How does a protein take hold of a surface that mixes exposed carboxylates with greasy side chains? The first need polar partners to replace their water, while the second need a close, nonpolar fit. That is the problem posed by our target, a DUF6894 domain-containing protein, at a site where a helix lies alongside strands and an acidic loop.

Here is the target sequence: MAQYFLHVHNGTGFTRDEEGQDFADLTAARIGAIDGIRSILSEEVRSGALDLAGQVEVTDAAGHIALTLPFEEAVEIHRRSTTIEESL

And here is the starting binder, a nanobody: EVQLLESGGGEVQPGGSLRLSCAASGSTFSTYIMSWYRQAPGKQREWVSTIYSSGFTDYAESVKGRFTISRDNAKNTLYLQMSSLRAEDTAVYYCARSKSGGFGRESDIDYWGQGTLVTVKP

Predicted starting complex, target first:
């Protein structure tokens, strides 16, 4: 059991987590961060935007960075490649 | 508006089991981080367990191995299966939903249930 802080950097700036959250371990904190990122992105999409340039910075109680998780790592983005078919 | 309604509390002997349920109203239940909290008389409310939208589960050390959180998204219902109950598990148990865009912190909770009392007799 360890306390981690999930800080957000995105288009609105920096949102510091002053409360912290208990997790079983860092793996659990990573999963929680992914869920939070997906929720943020889902709300942005409803407003017509998708900004993947953000990240979550996970720190311990002493402020040491344990993990940095870019928004784009929380989702898979699929784009259809346009392939020009050869006409004969 | 979302409502959360807990049930399944009651009296039980040490070593006994209970299953708590939390019925949630509204759509998109599956997309929310859901948690159980508890508050014993004269104590601060404490986190018990969380289930993420991915299905991953996490537990407070004091309940790990004894409690199991689960959800049935088709029924909009969150569960807490409690086993090997001890006197220190006596508390009011609350269902909680983390807001959209939140991370499951207590400050991210936008709806709380009214609570269901669990009493483990000495």
């Amino acid at each position: 059991m360890a306390q981690y802080f999930l800080h957000v950097h995105n288009g609105t700036g920096f949102t510091r987590d002053e409360e912290g959250q208990d997790f079983a371990d860092l793996t659990a904190a990573r999963i929680g961060a992914i869920d939070g990122i997906r929720s943020i992105l889902s709300e942005e999409v409803r407003s017509g935007a998708l900004d993947l340039a953000g990240q979550v910075e996970v720190t311990d109680a002493a402020g040491h960075i344990a993990l940095t998780l870019p928004f784009e790592e929380a989702v898979e983005i699929h784009r259809r490649s346009t392939t020009i078919e050869e006409s004969l | 508006e979302v409502q959360l309604l807990e049930s399944g509390g009651g009296e039980v002997q040490p070593g006994g089991s209970l299953r708590l349920s939390c019925a949630a109203s509204g759509s998109t239940f599956s997309t929310y981080i859901m948690s159980w909290y508890r508050q014993a008389p004269g104590k601060q409310r404490e986190w018990v367990s969380t289930i993420y939208s991915s299905g991953f589960t996490d537990y407070a050390e004091s309940v790990k191995g004894r409690f199991t959180i689960s959800r049935d998204n088709a029924k909009n219902t969150l569960y807490l299966q409690m086993s090997s109950l001890r006197a220190e598990d006596t508390a009011v148990y609350y269902c909680a939903r983390s807001k959209s865009g939140g991370f499951g912190r207590e400050s991210d909770i936008d709806y709380w249930g009214q609570g269901t009392l669990v009493t483990v007799k000495p």

Every structure and outcome we discuss is computed, not measured. Numbering runs sequentially along each chain, without an antibody scheme.

In the starting model, the binder's CDR2 loop lies against the target helix near Asp35, and its CDR3 loop reaches from that helix across to the strands and the acidic loop. Each trial edits the best design so far, which we call the template.

## Trial 1: E106K/S107F

We begin in CDR3, where Glu106 and Ser107 both hydrogen-bond through their backbones to target Glu19, and the serine hydroxyl bonds to it too. The E106K/S107F variant probably binds much less strongly, by prediction. It has no reliable modelled position on the target. Trading a hydroxyl for a phenyl ring beside a carboxylate may be costly, but we cannot separate that from the charge reversal.

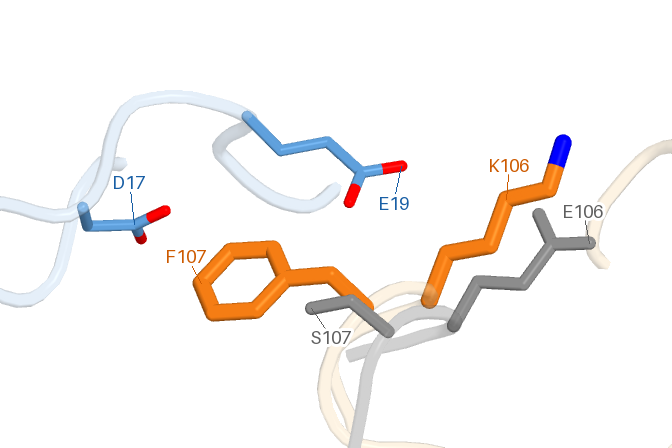
E106K/S107F near target Asp17 and Glu19, with old side chains in gray, new ones in orange and target residues in blue. Here and below, any dashes link polar atoms that lie close in one sampled model; the discussion ignores those that don't recur across predictions.

## Trial 2: R105N

Arg105, also in CDR3, forms a salt bridge with target Asp17, lies against Glu19 and Gln21, and hydrogen-bonds to the backbone of Leu6. There is reason to expect that R105N makes binding much weaker. The complex becomes too uncertain to read contacts from. Presumably a short, neutral amide cannot replace a long cation among these acidic residues.

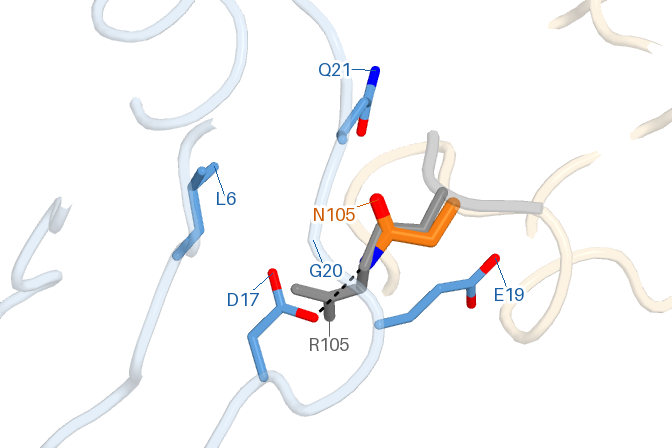
R105N with target Leu6, Asp17, Glu19 and Gln21.

## Trial 3: G101S

The backbone of Gly101 in CDR3 hydrogen-bonds to Ser39 on the target helix, and G101S gives it a small side chain. The prediction classes this edit as strongly affinity-reducing. The backbone bond survives, and the serine even adds contact with target Ile40, so the contacts do not explain the loss. Perhaps the loop needs a shape that glycine adopts most easily.

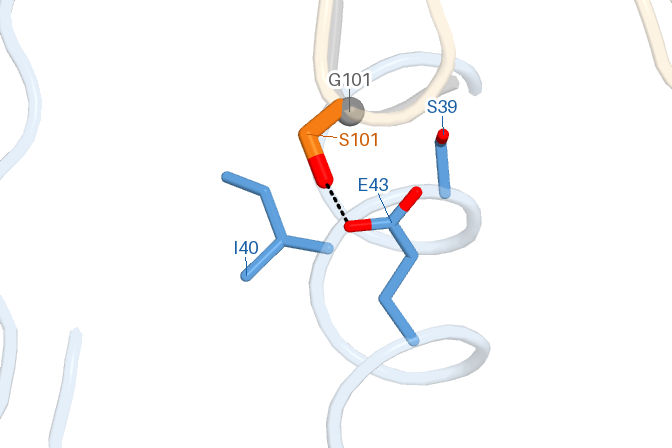
G101S beside target Ser39, Ile40 and Glu43.

## Trial 4: R105H

We return to binder Arg105 and its salt bridge with target Asp17. Try R105H, and binding drops sharply, according to the model. No dependable arrangement of the two chains emerges. Histidine is shorter than arginine and mostly uncharged at neutral pH, so it likely offers neither the reach nor the charge.

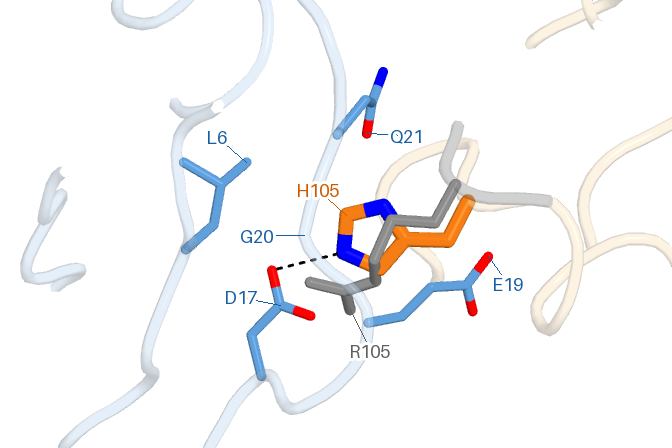
R105H with target Leu6, Asp17, Glu19 and Gln21.

## Trial 5: F103Y

Phe103 in CDR3 sits in a pocket between the target's strands (Leu6, Val8, Val56) and helix (Ala33, Gly36, Ile40), with its backbone bonded to target Gln21. F103Y adds just a hydroxyl. This variant is predicted to bind much less strongly, and its placement is uncertain. A plausible reason is that the nonpolar pocket has neither room nor a partner for that hydroxyl.

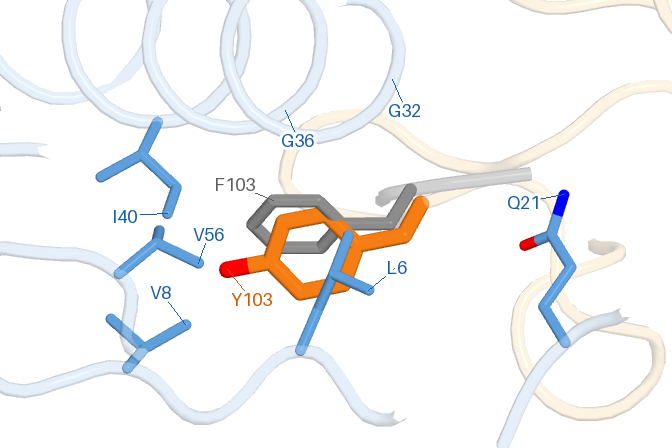
F103Y among target Leu6, Val8, Gly36, Ile40 and Val56.

## Trial 6: D58N

Now to CDR2, where Asp58 hydrogen-bonds to the backbone of target Ala24. D58N keeps the size and removes the charge. We can expect it to make binding stronger, and it becomes part of the template.

Asn58 bonds instead to the backbone of target Asp22 and rests against Phe23, while the binder's framework Trp47 loses contact with target Met1 and Asp22. The amide may help because it can donate a hydrogen bond and brings no negative charge to an acidic surface.

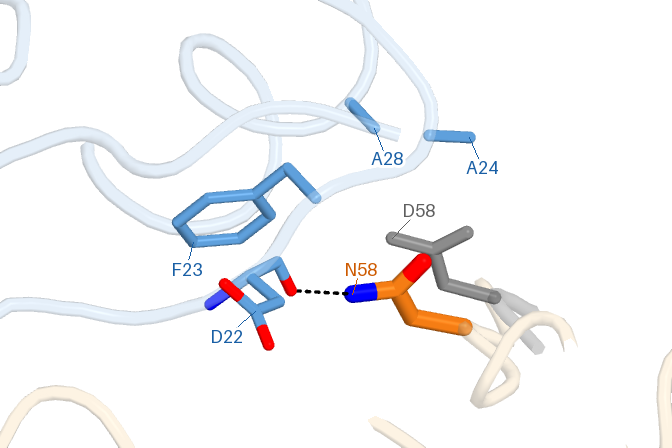
D58N beside target Asp22, Phe23, Ala24 and Ala28.

## Trial 7: R105Q

R105Q puts a fairly long amide in place of the binder's arginine, which still pairs with target Asp17 and bonds to the Leu6 backbone. The computed verdict is a large loss of affinity. Gln105 hydrogen-bonds to target Asp17 and still lies against Glu19 and Gln21, but the salt bridge and the Leu6 bond are gone. A neutral hydrogen bond seems a poor substitute.

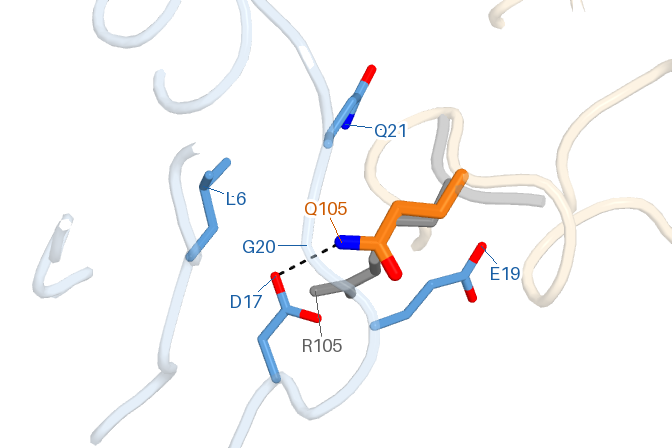
R105Q with target Leu6, Asp17, Glu19 and Gln21.

## Trial 8: F103Q

Binder Phe103 fills the pocket between helix and strands. Try the polar F103Q, and modelled binding falls steeply. Glutamine keeps the backbone bond to target Gln21 and touches Gly36 and Ile40, but no longer reaches Leu6, Val8 or Val56. Elsewhere in the binder, Ser53 and Arg105 each lose a hydrogen bond, while Gly102 gains one to target Ser39. Poor filling of the pocket is the likely cost.

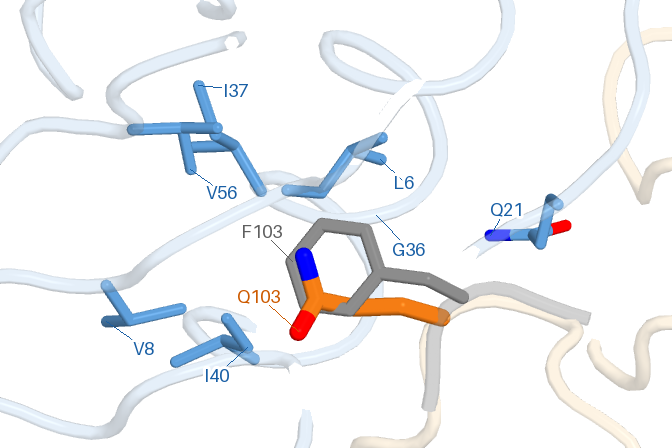
F103Q among target Leu6, Val8, Gly36, Ile40 and Val56.

## Trial 9: Y52H/S54G

In the template's CDR2, Tyr52 lies over target Gly32 and Asp35, and Ser54 bonds to Asp35 through both backbone and side chain. The Y52H/S54G variant probably binds far less strongly, the model says. His52 gains a hydrogen bond to Asp35 but leaves Gly32, and Gly54 makes no lasting contact. Either loss could be responsible.

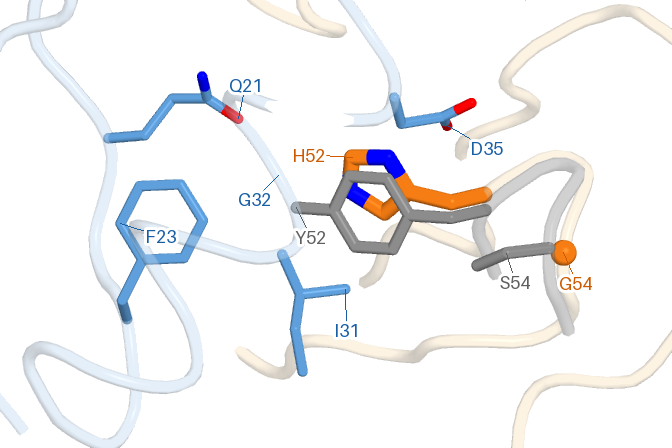
Y52H/S54G near target Ile31, Gly32 and Asp35.

## Trial 10: F56S/S100L

Binder Phe56, in CDR2, rests on target Ala28 and Ile31, while Ser100 in CDR3 only grazes target Ser39 and Glu43. There is reason to expect that F56S/S100L leaves binding about the same, and the template stays. Ser56 just brushes Ile31, and Leu100 is as peripheral as the serine was. The ring's packing may matter little, unless the two edits offset each other.

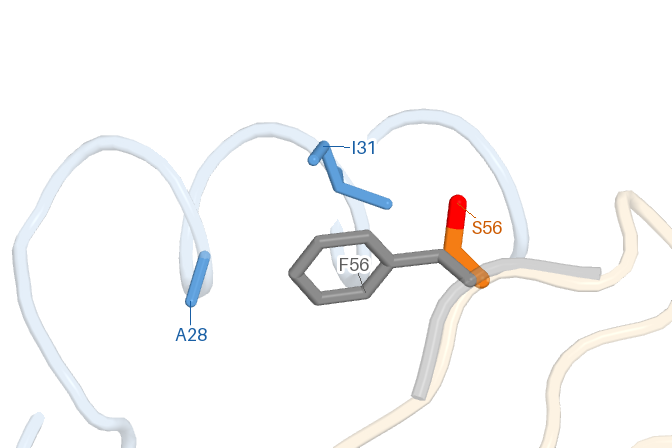
F56S beside target Ala28 and Ile31.

## Trial 11: R105Y/I109P

Both edits fall in CDR3, at Arg105, the partner of target Asp17, and at Ile109, which has no consistent target contact. The pair is classed, by prediction, as strongly affinity-reducing. The model cannot settle how the variant docks. Losing the arginine may be enough to explain this, though proline could also distort the loop.

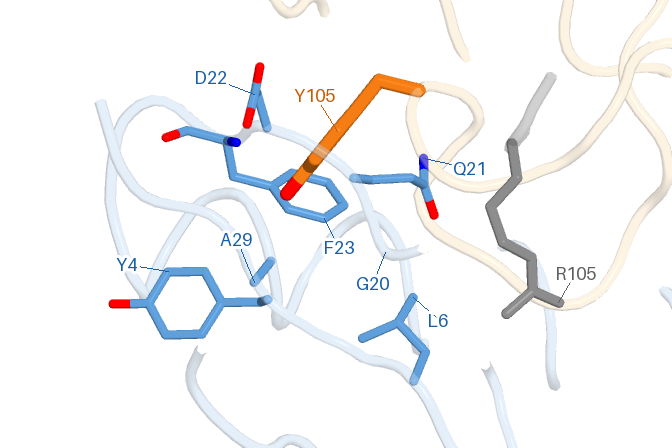
R105Y, with the variant laid onto the template's pose, near target Tyr4, Leu6, Gln21 and Phe23.

## Trial 12: F103Y/R105Y

Here tyrosine replaces both binder Phe103, in the nonpolar pocket, and Arg105, against the acidic loop. With both edits, predicted binding drops a long way. We get no trustworthy structure to inspect. F103Y was already damaging alone, so this tells us little about tyrosine at 105 itself.

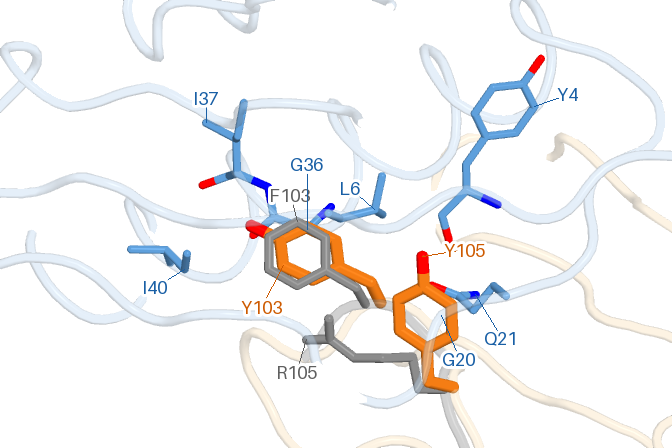
F103Y/R105Y, with the variant laid onto the template's pose, near target Leu6, Gln21, Gly36 and Ile40.

## Trial 13: Y59G/G102K

Tyr59 in CDR2 only brushes target Met1, and Gly102 in CDR3 lightly touches target Gly36 and Ser39. The Y59G/G102K variant is predicted to bind more strongly, so both edits join D58N in the template.

The new residues make the same faint contacts, and binder Arg105 loses its bond to the target Leu6 backbone, so the contacts do not account for the gain. Lysine might complement the target's negative charge, but we cannot credit either edit alone.

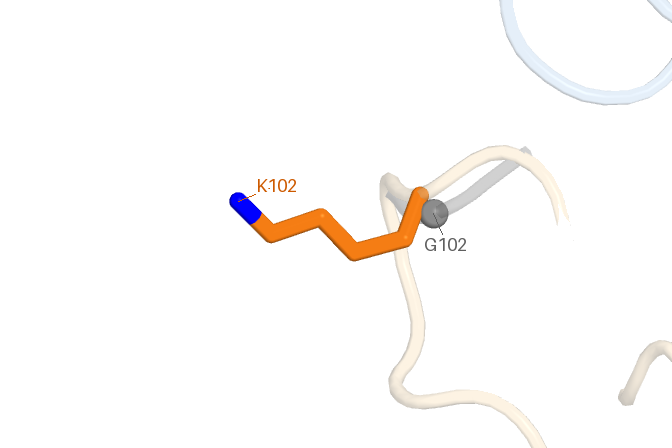
G102K, with no target residue close enough to be drawn.

## Trial 14: F56Y/N58W

In CDR2, Phe56 touches target Ala28 and Ile31, and Asn58 bonds to the target Asp22 backbone while resting on Phe23. We can expect F56Y/N58W to make binding weaker. Tyr56 keeps only Ile31, and Trp58 keeps Phe23 without the hydrogen bond. Those losses may outweigh new contacts from binder Tyr52 to target Ile31 and binder Ser100 to target Glu43.

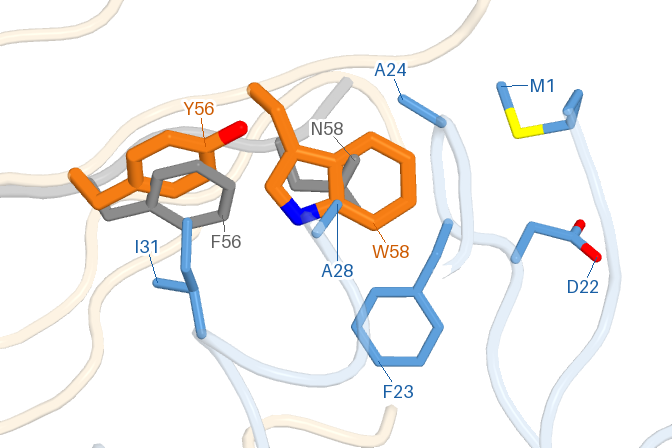
F56Y/N58W near target Asp22, Phe23, Ala28 and Ile31.

## Trial 15: Y52N

Y52N removes the CDR2 ring that covers target Gly32 and Asp35. The calculation classes it as strongly affinity-reducing. Asn52 hydrogen-bonds to Asp35 but leaves Gly32, just as histidine did. Binder Ser53 also loses its backbone bond to target Asp35, and Asn58 its contact with target Phe23. A glycine leaves a flat patch on a helix, which a broad ring probably covers better than a small polar group.

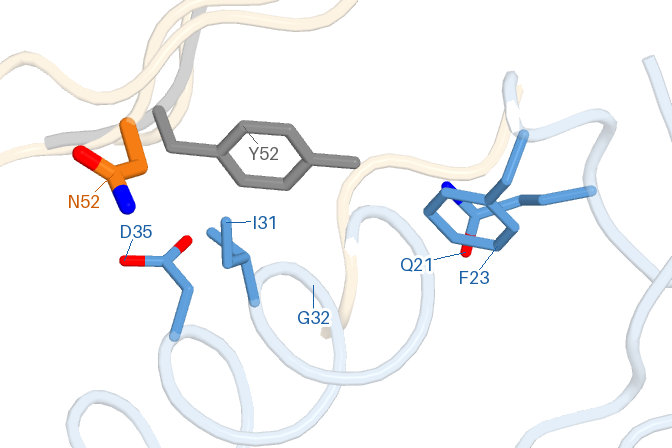
Y52N near target Phe23, Ile31, Gly32 and Asp35.

## Trial 16: F103L/R105Y

This time leucine replaces binder Phe103 in the pocket, and tyrosine replaces Arg105 opposite target Asp17. Binding falls heavily, according to the model, which finds no convincing way to dock the variant. Leucine is nonpolar but may underfill the pocket; with the arginine also gone, we cannot tell.

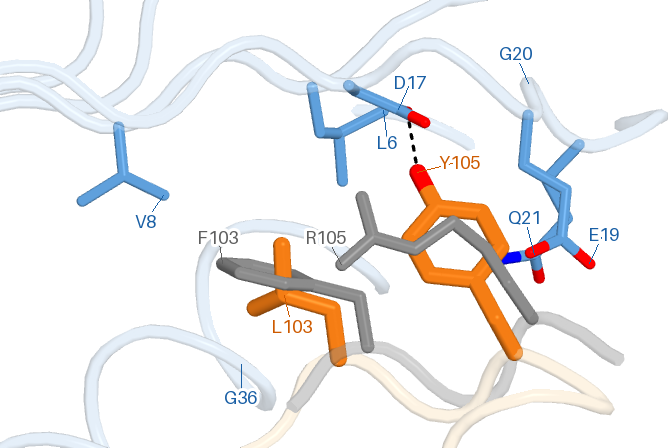
F103L/R105Y with target Leu6, Val8, Asp17, Glu19 and Gly36.

## Trial 17: I33Y/R105T

Binder Ile33, in CDR1, makes only glancing contact with target Asp35, while Arg105 holds the salt bridge to target Asp17. The I33Y/R105T variant is expected to bind much less strongly. Its position on the target is unresolved. That fits the other arginine replacements, and leaves the effect of Tyr33 unknown.

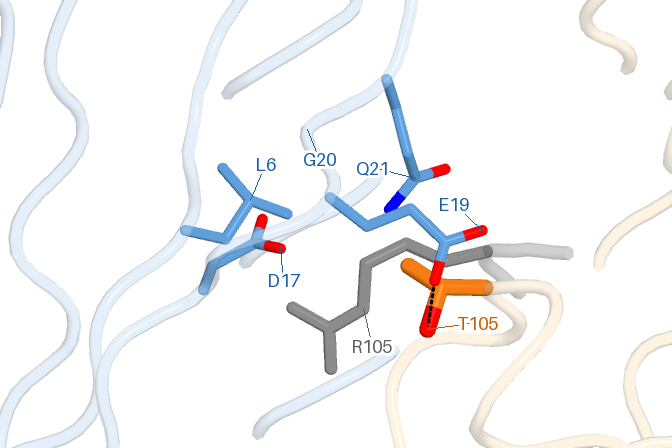
R105T with target Leu6, Asp17, Glu19 and Gln21.

## Trial 18: G101S/K102G

In CDR3, Gly101 bonds through its backbone to target Ser39, and Lys102 skims target Gly36 and Ser39. G101S/K102G puts serine at the first position and restores glycine at the second. There is reason to expect much weaker binding. Ser101 keeps the backbone bond and adds a hydrogen bond to target Glu43, while Gly102 stays marginal. Again the contacts give no explanation, though serine alone was costly in trial 3.

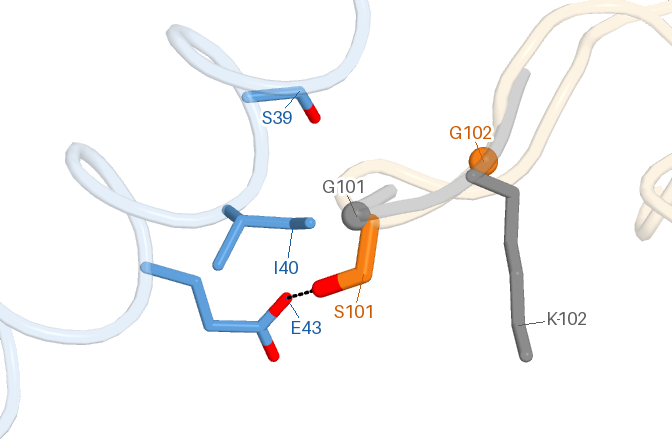
G101S/K102G beside target Ser39, Ile40 and Glu43.

## Trial 19: S54A/G101A

Alanine replaces two binder residues that bond through their backbones, Ser54 to target Asp35 and Gly101 to target Ser39. The prediction classes S54A/G101A as affinity-reducing. Ala54 loses its bond and scarcely meets Asp35, while Ala101 keeps its own and adds contact with target Ile40 and Glu43. Binder Trp47 and Ser100 also gain contacts, with target Asp22 and Glu43 respectively. The cost could lie in the lost bond, the lost glycine flexibility, or both.

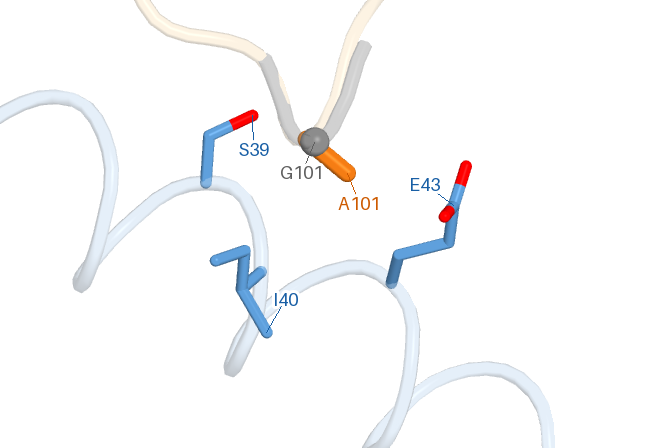
G101A beside target Ser39, Ile40 and Glu43.

## What this target wants

The best design is the template from trial 13, carrying D58N/Y59G/G102K, and it is predicted to bind much more strongly than the start, with a confidently modelled interface.

Here is its sequence: EVQLLESGGGEVQPGGSLRLSCAASGSTFSTYIMSWYRQAPGKQREWVSTIYSSGFTNGAESVKGRFTISRDNAKNTLYLQMSSLRAEDTAVYYCARSKSGKFGRESDIDYWGQGTLVTVKP

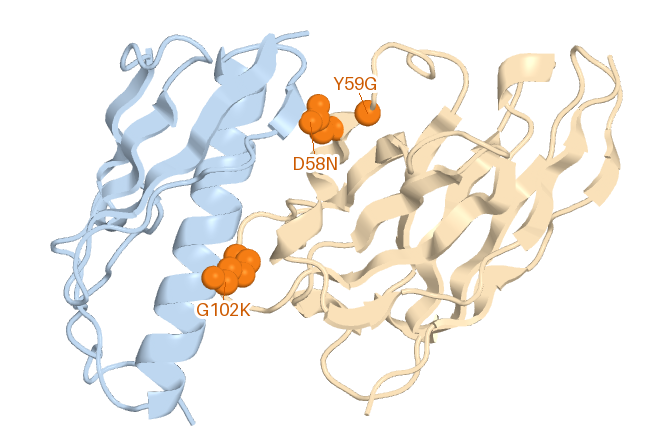
The whole final complex, with the target in pale blue, the binder in pale orange and side chains that differ from the start as orange spheres.

The predictions favor a CDR3 that answers both halves of our chemical problem. Phenylalanine at 103 fills the nonpolar pocket between the target's helix and strands, and arginine at 105 pairs with target Asp17. Around them, glycine at 101 bonds to target Ser39, and the backbone at 106 and serine at 107 hold target Glu19.

In CDR2, they favor tyrosine at 52 over target Gly32, and neutral asparagine rather than aspartate at 58. The serines at 53 and 54 bond to target Asp35, though neither is tested alone. Binder Gly59 and Lys102 are favored as a pair, for unclear reasons, and positions 56 and 100 appear to allow some change.

They argue against a polar group at binder position 103, any of the tested replacements for Arg105, a side chain at 101, or a smaller polar residue at 52. And be wary of judging an edit by the contacts it adds: several variants here gain a hydrogen bond and are still predicted to bind less well.